The target is a YusW-like protein from the Bacillaceae. Its binding site combines an exposed strand with a neighbouring patch of nonpolar side chains and loops.

Target sequence: MRKLTIITFAVYLCLFTIRAEASTLQNSFSFKCMVVSNGIEHEWEFSSPNEFEVENGNVVEKGERAKKEVEALFQHLEVTEIARVEELVKKMDSFGYQNAERFELKWMDASGRLYTWVWDENDQ

The starting design is a minibinder of 67 residues: QQQQELPENGQYVEDPLSEPMRAQFAEAFQALLEYKEEQGESDDEAQRLIYQLYKAMAATAERIRQQ

Here is the predicted structure of the unmutated complex.
Amino acid sequence: MRKLTIITFAVYLCLFTIRAEASTLQNSFSFKCMVVSNGIEHEWEFSSPNEFEVENGNVVEKGERAKKEVEALFQHLEVTEIARVEELVKKMDSFGYQNAERFELKWMDASGRLYTWVWDENDQ
Amino acid sequence: QQQQELPENGQYVEDPLSEPMRAQFAEAFQALLEYKEEQGESDDEAQRLIYQLYKAMAATAERIRQQ
Repeated sequence: MRKLTIITFAVYLCLFTIRAEASTLQNSFSFKCMVVSNGIEHEWEFSSPNEFEVENGNVVEKGERAKKEVEALFQHLEVTEIARVEELVKKMDSFGYQNAERFELKWMDASGRLYTWVWDENDQ
Repeated sequence: QQQQELPENGQYVEDPLSEPMRAQFAEAFQALLEYKEEQGESDDEAQRLIYQLYKAMAATAERIRQQ
């Protein structure tokens, strides 16, 4: 039995199991997430290579604090091309944004493909 | 001018780039990330160039998407 064959197979398994894994924010071209929770609009934005913004109502934050919050949200959402919008809204709830009235997420991956998720409590 | 409203809950995918153009976009993005890593944040000229390249990529993608 050849150990090289086993190692090669394990490498392929790791590669194939990655295909459904969430992208890192650093490998994303852009990210913009919005939620209306309890009547207040919240927005998180990343623009490659290093611009971050958080908006809470009319208050805008940039810089290191915004970066940390946007990175935390992106990681929490586990965004992938196959993400379901209902699951993303549940994750917004667990991130602290309960009673969502509307959710929008725009994600452009490293290849320039744009994914948009929309959820509105009144459009069901 | 009421513009575009996504009418239903769900996911929508826009793939405005042809396969060769998508490969070029990915290559350019990777090169931008590598250049940024090489230059450090204190090099003002490099940071300005990086910002301009990112803006050009974003504008190009948006223009193609709107065709």

The binder's strand, G10 to E14, pairs with the target strand running from L114 to V118, while its two helices face target F29 and the loops around target P49 and S111. Every structure and outcome here is a computed prediction, and none has been checked by experiment. Substitutions always refer to the binder, and each candidate is made from the running best, initially the starting design.

Could Y54->H cost the binder some of its grip on the target? Yes, the predicted grip loosens. Binder Y54, on the second helix, rests against target F29, S47, S48 and P49. Histidine is smaller and more polar and may cover this patch less well in the present design, although the candidate cannot be placed reliably enough to tell. The starting design remains the running best.

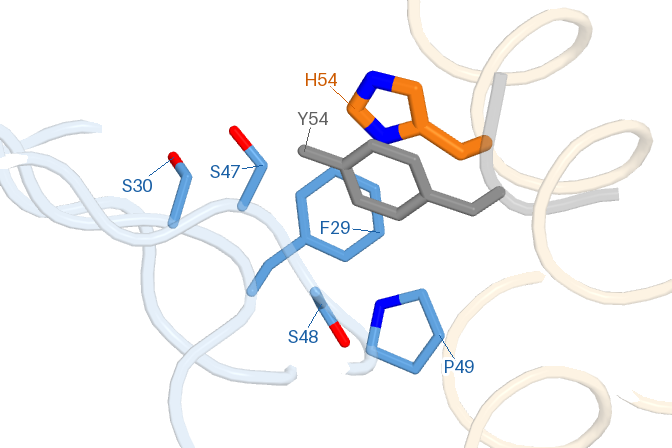
Y54->H laid onto the earlier pose near target F29, S48 and P49, with the old side chain gray, the new one orange and target residues blue. Each close-up shows one of several predicted models, with close polar atoms joined by dashes; only those that persist from model to model count as bonds in the text.

Following F25->Q, how does the binder compare with the running best? It is predicted to bind far worse. From the first helix, binder F25 contacts target F29, A110, S111 and G112, whereas the glutamine version has no dependable pose. A flexible polar amide is probably a poor replacement for a broad nonpolar ring here, and phenylalanine stays.

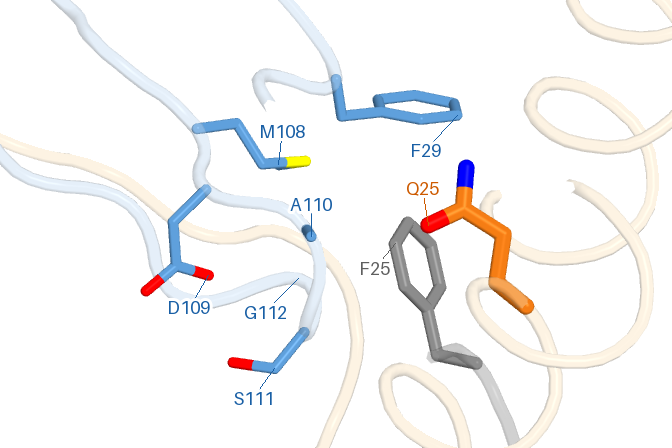
F25->Q laid onto the earlier pose, beside target F29 and the stretch from M108 to G112.

Is binding to the target enhanced by F29->R? Yes, predicted binding is enhanced. The binder's own F29, on the first helix, lies against target N27, S28, F29 and A110, while arginine only grazes N27 and A110. The pose shifts: binder R22 and F25 give up some contact with the target loop around S111, binder D44 and R48 reach target P49, and binder I50 meets target F29. The benefit may therefore come from reseating the second helix more than from anything arginine touches. This candidate becomes the running best.

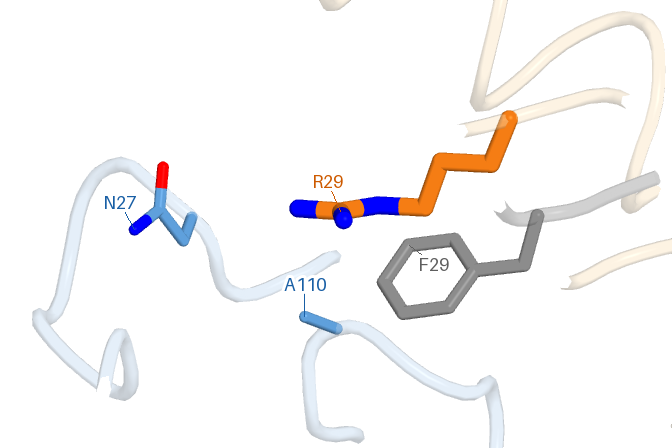
F29->R near target N27 and A110, with the old binder laid onto the new pose.

Imagine a binder that differs from this new running best only by Y54->H. How would its affinity compare? Its predicted affinity is far lower. In the shifted pose, binder Y54 contacts target F29, M108 and G112 and hydrogen bonds to the backbone of G112. With histidine, the placement becomes uncertain. Its shorter reach may matter in this particular design, though that need not be a general rule for the position. The substitution is dropped.

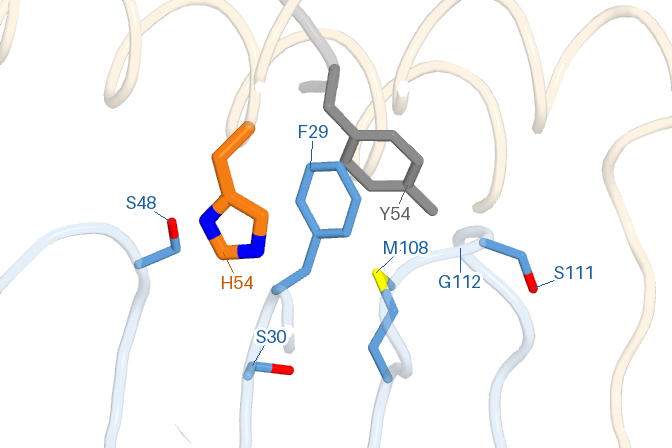
Y54->H among target F29, S48, M108 and G112.

Does the Q2->T candidate bind more tightly than the running best? No, it is modelled to bind about as tightly. Position 2 lies in the binder's opening loop, where neither glutamine nor threonine keeps a steady contact with the target. Exchanging polar side chains there seems to matter little, and the running best stands.

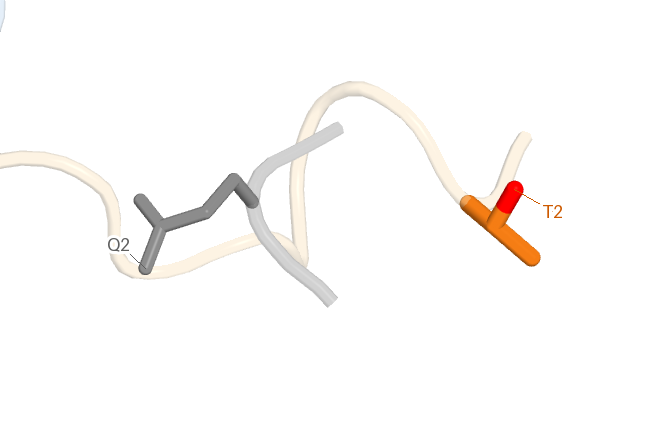
Q2->T with the old binder laid onto the new pose and no target residue near enough to draw.

Does N9->K/F25->I weaken or strengthen the association? It greatly weakens the predicted association. Binder N9, just before the strand, touches target W119 and D123 and hydrogen bonds to the backbone of D120, while binder F25 now lies against target F29 and S111. Neither replacement can be located with confidence. Lysine exchanges a short amide for a long charged chain, and isoleucine exchanges a flat ring for a branched shape. Either could be responsible, and neither is kept.

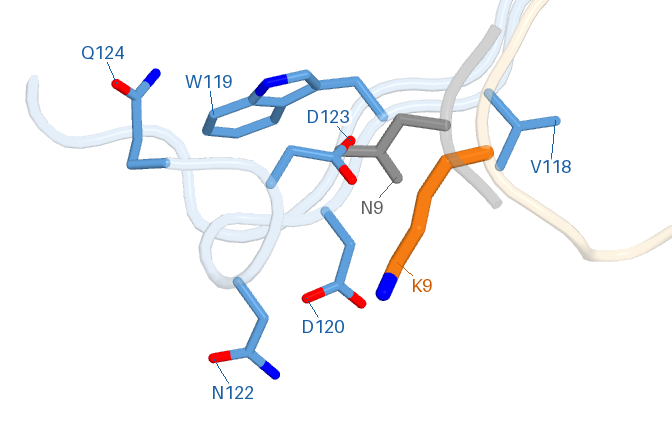
N9->K near target W119, D120 and D123.

Could Q2->M loosen the binder's grip? No, the computed grip stays much as before. Methionine offers more nonpolar surface than glutamine, but it too finds no lasting partner from the opening loop. A hydrophobic side chain presumably needs something to bury itself against before it can help. Binder Q2 remains.

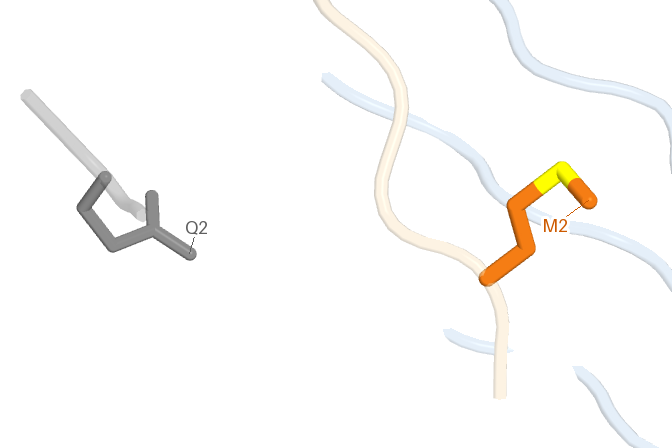
Q2->M with the old binder laid onto the new pose and the target too distant to be drawn.

Following E14->L/R29->I, how does binding compare with that of the running best? It is predicted to be far worse. Binder E14 ends the strand, touching target L114 and pairing with its backbone, and binder R29 brushes target N27 and A110. The candidate has no trustworthy pose. Leucine could in principle keep the backbone bond, and isoleucine might undo the seating that arginine allows, but the two effects cannot be separated. Both substitutions are set aside.

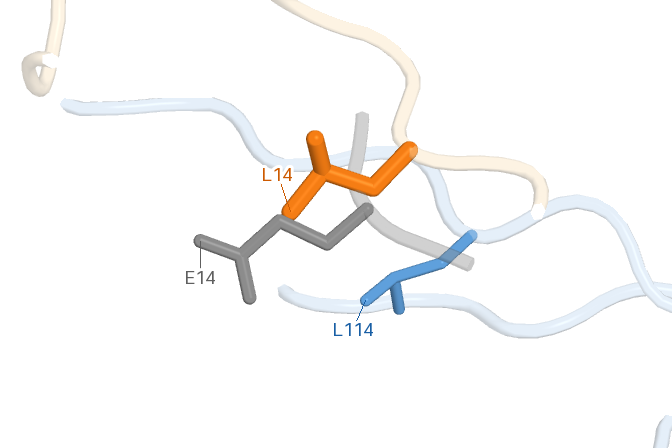
E14->L beside target L114.

Is binding enhanced by Q47->N? No, predicted binding is essentially unaltered. Binder Q47, on the second helix, leans on target P49. The shorter asparagine only skims target Q26, S48 and P49, and elsewhere binder R22 loses its packing against target R113. Keeping a neutral amide may be enough at this position. The running best retains glutamine.

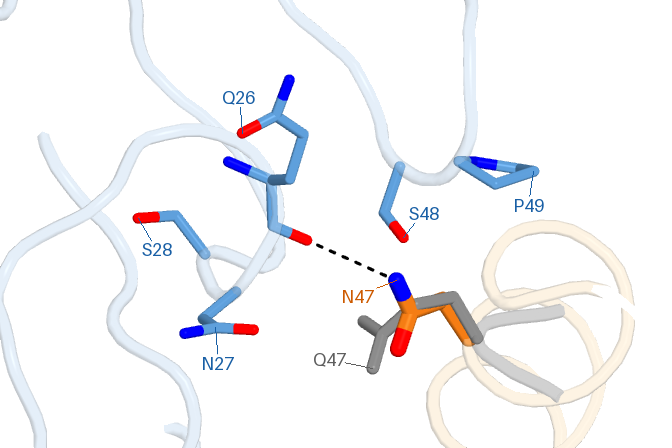
Q47->N near target Q26, N27, S48 and P49.

Suppose the only difference from the running best is E5->V. How would affinity compare? The expected affinity is roughly unchanged. This substitution removes a negative charge from the opening loop, but neither glutamate nor valine engages the target consistently. As at binder position 2, there appears to be little at stake, and the change is not carried forward.

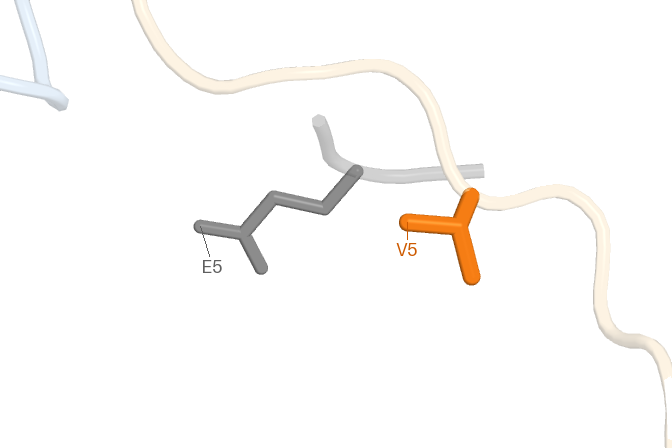
E5->V with the old binder laid onto the new pose and no target residue within drawing range.

Does the P7->N/E14->Y candidate bind more tightly than the running best? Yes, it is predicted to bind more tightly. Binder position 7, in the loop, has no stable target contact before or after. On the strand, tyrosine keeps the backbone hydrogen bond to target L114 but loses glutamate's packing against it. The larger change is at binder N9, which leaves target W119 and D120, settles against A83 and R84, and forms a backbone hydrogen bond with V85. That new anchorage may explain the gain, though neither substitution can take the credit alone. Both enter the running best.

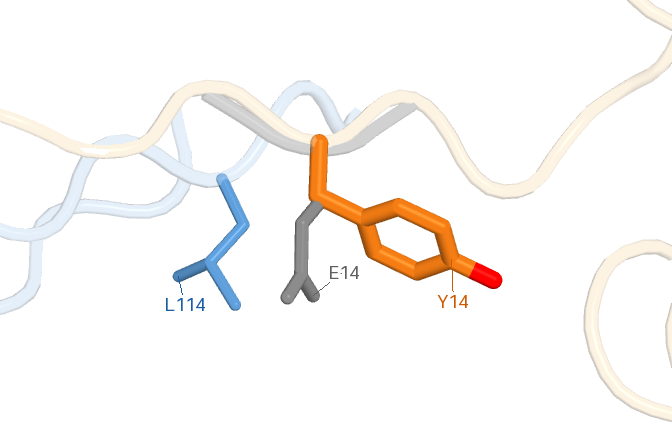
E14->Y beside target L114.

Does Y51->Q weaken or strengthen the association? The modelled association weakens sharply. In the running best, binder Y51 reaches from the second helix to target F29 and S48. With glutamine, no convincing arrangement emerges. As with binder F25, an amide seems unable to replace an aromatic ring against the target's phenylalanine, so tyrosine is retained.

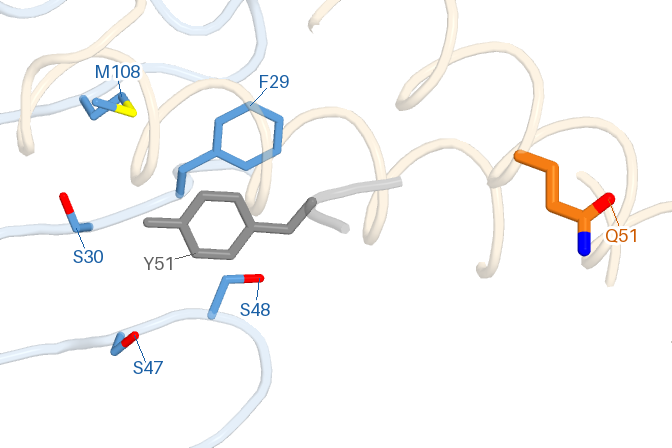
Y51->Q laid onto the earlier pose near target F29, S48 and M108.

Could I50->Q cost the binder some of its hold? Yes, the predicted hold loosens greatly. Binder I50, also on the second helix, presses against target F29, and the glutamine candidate cannot be positioned reliably. Burying an amide costs it hydrogen bonds to water that a phenyl ring does little to replace, which plausibly accounts for the loss. Isoleucine stays.

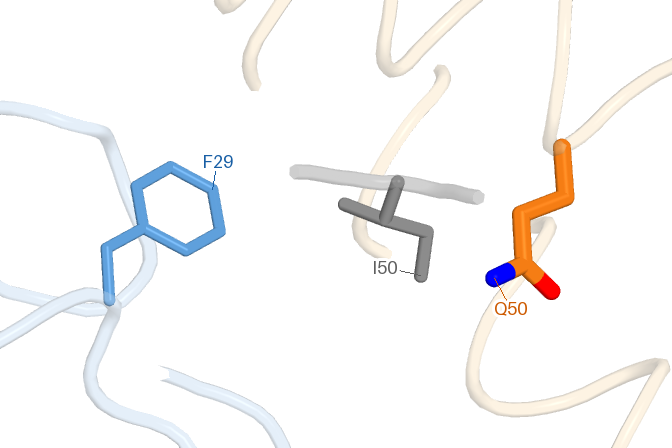
I50->Q laid onto the earlier pose beside target F29.

After D15->L/R22->K, how does the binder compare with the running best? It is expected to bind far worse. Binder D15, in the loop after the strand, lies against target R113 and forms a salt bridge with it. Binder R22, on the first helix, hydrogen bonds to the backbone of target S111 and touches R113 despite their like charges. Leucine cannot make the salt bridge, and lysine keeps the positive charge while perhaps losing the hydrogen bond. Uncompensated repulsion is a reasonable guess, but the new pose is uncertain and the substitutions come together. Neither is adopted.

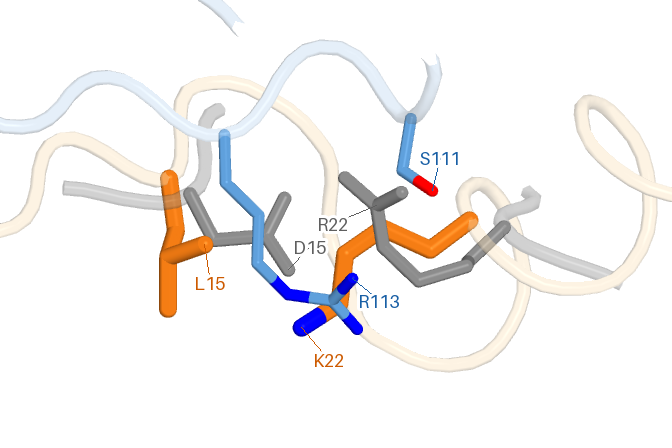
D15->L/R22->K laid onto the earlier pose near target S111 and R113.

Is binding enhanced by Q47->E? No, predicted binding is greatly diminished. In the current running best, binder Q47 hydrogen bonds to the backbone of target N27 as well as touching P49. Glutamate makes only glancing contact with target Q26, N27, S48 and P49. It is about the size of glutamine, but it is charged and cannot donate a hydrogen bond. Since asparagine is tolerated in an earlier design, the neutral amide probably matters more than length. The running best is unchanged.

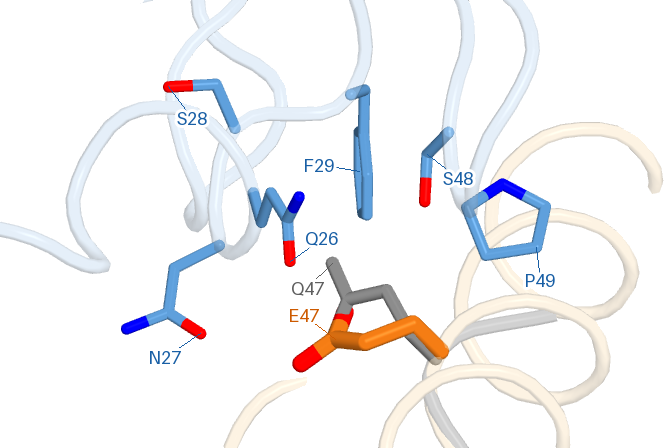
Q47->E near target Q26, N27, S48 and P49.

Imagine the running best altered only by D44->G. How would its affinity compare? The computed affinity is much lower. Binder D44, on the second helix, sits against target P49 and hydrogen bonds to N50. Glycine loses that bond and scarcely reaches P49. Binder R48 also loses target P49, and binder Y54 loses target M108. Besides removing a side chain, glycine may loosen the helix, which would fit these more distant losses. Aspartate is kept.

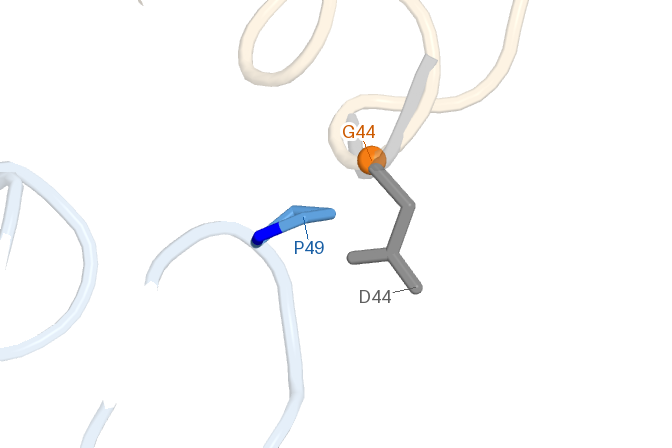
D44->G beside target P49, with the old binder laid onto the new pose.

Does the Y12->L candidate bind more tightly than the running best? No, it is predicted to bind far less tightly. Binder Y12, in the middle of the strand, both pairs with the backbone of target T116 and rests against that residue. Leucine keeps the backbone bond but loses the packing, and the pose shifts. Backbone pairing alone thus seems insufficient to hold the binder in its former position, and tyrosine remains.

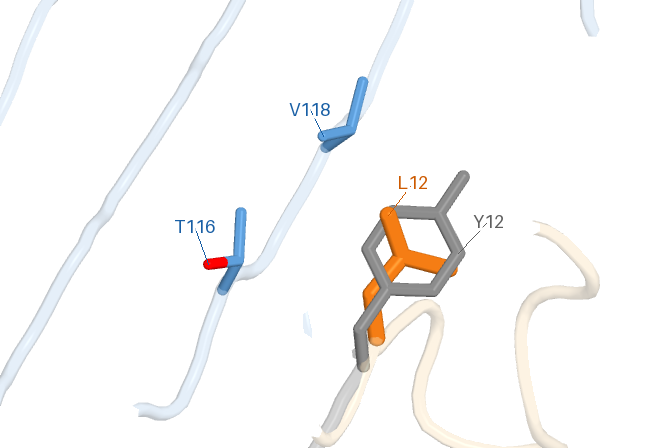
Y12->L near target T116 and V118.

Does Y54->H, made on the present running best, weaken or strengthen the association? It strengthens the predicted association. Histidine keeps tyrosine's contacts with target F29, M108 and G112, although the hydrogen bond to the G112 backbone disappears and binder Q47 no longer leans on target P49. These contacts do not explain the improvement. The design in which this same substitution fares far worse differs only by P7->N/E14->Y, which suggests that changes elsewhere in the binder alter what suits position 54. The candidate becomes the running best.

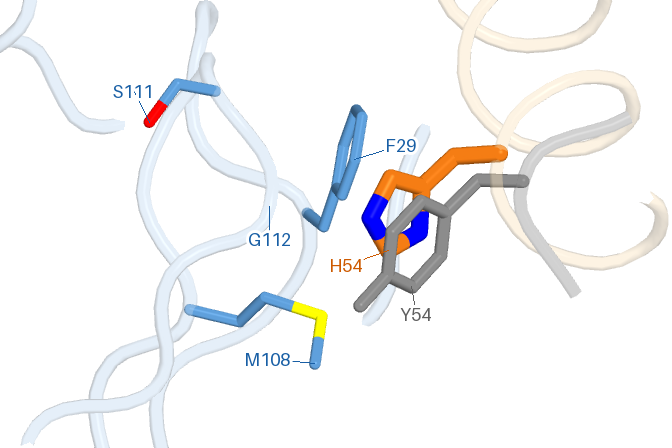
Y54->H among target F29, M108, S111 and G112.

The best design overall carries P7->N/E14->Y/F29->R/Y54->H. It is predicted to bind far better than the starting design, and its interface is modelled with confidence.

Its sequence is: QQQQELNENGQYVYDPLSEPMRAQFAEARQALLEYKEEQGESDDEAQRLIYQLHKAMAATAERIRQQ

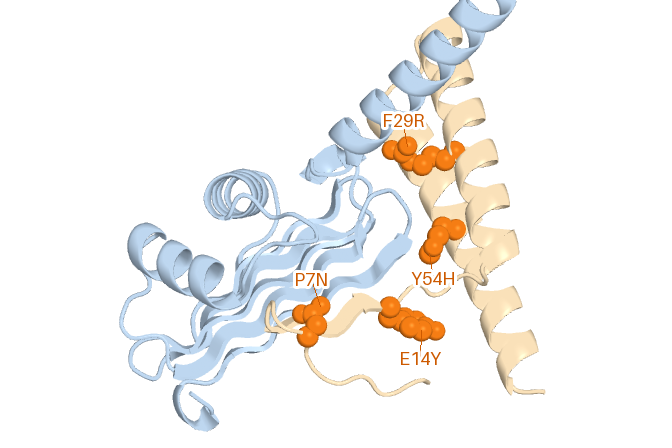
The whole final complex, with the target pale blue, the binder pale orange and the side chains that differ from the start shown as orange spheres.

What, then, does this target want from a binder? The predictions favor a strand at binder positions 10 to 14 paired with target L114 to V118, with tyrosine at 12 adding side-chain contact to target T116. At one end, binder N9 anchors against target A83 to V85, an arrangement that appears when binder N7 and Y14 arrive together. At the other, an acidic side chain at binder position 15 meets target R113, although its contribution is never isolated.

They also favor nonpolar cover for target F29, supplied by aromatic rings at binder positions 25 and 51 and isoleucine at 50. Near target P49, the preferred binder residues are aspartate at 44 and a neutral amide at 47. Arginine does better than phenylalanine at binder position 29 despite touching less, and histidine is favored at 54 only in the design that already has N7 and Y14.

The changes to avoid, on these predictions, are glutamine at binder positions 25, 50 or 51, glycine at 44, glutamate at 47 and leucine at 12. The substitutions at positions 2 and 5, which have no steady contact with the target, make little difference either way.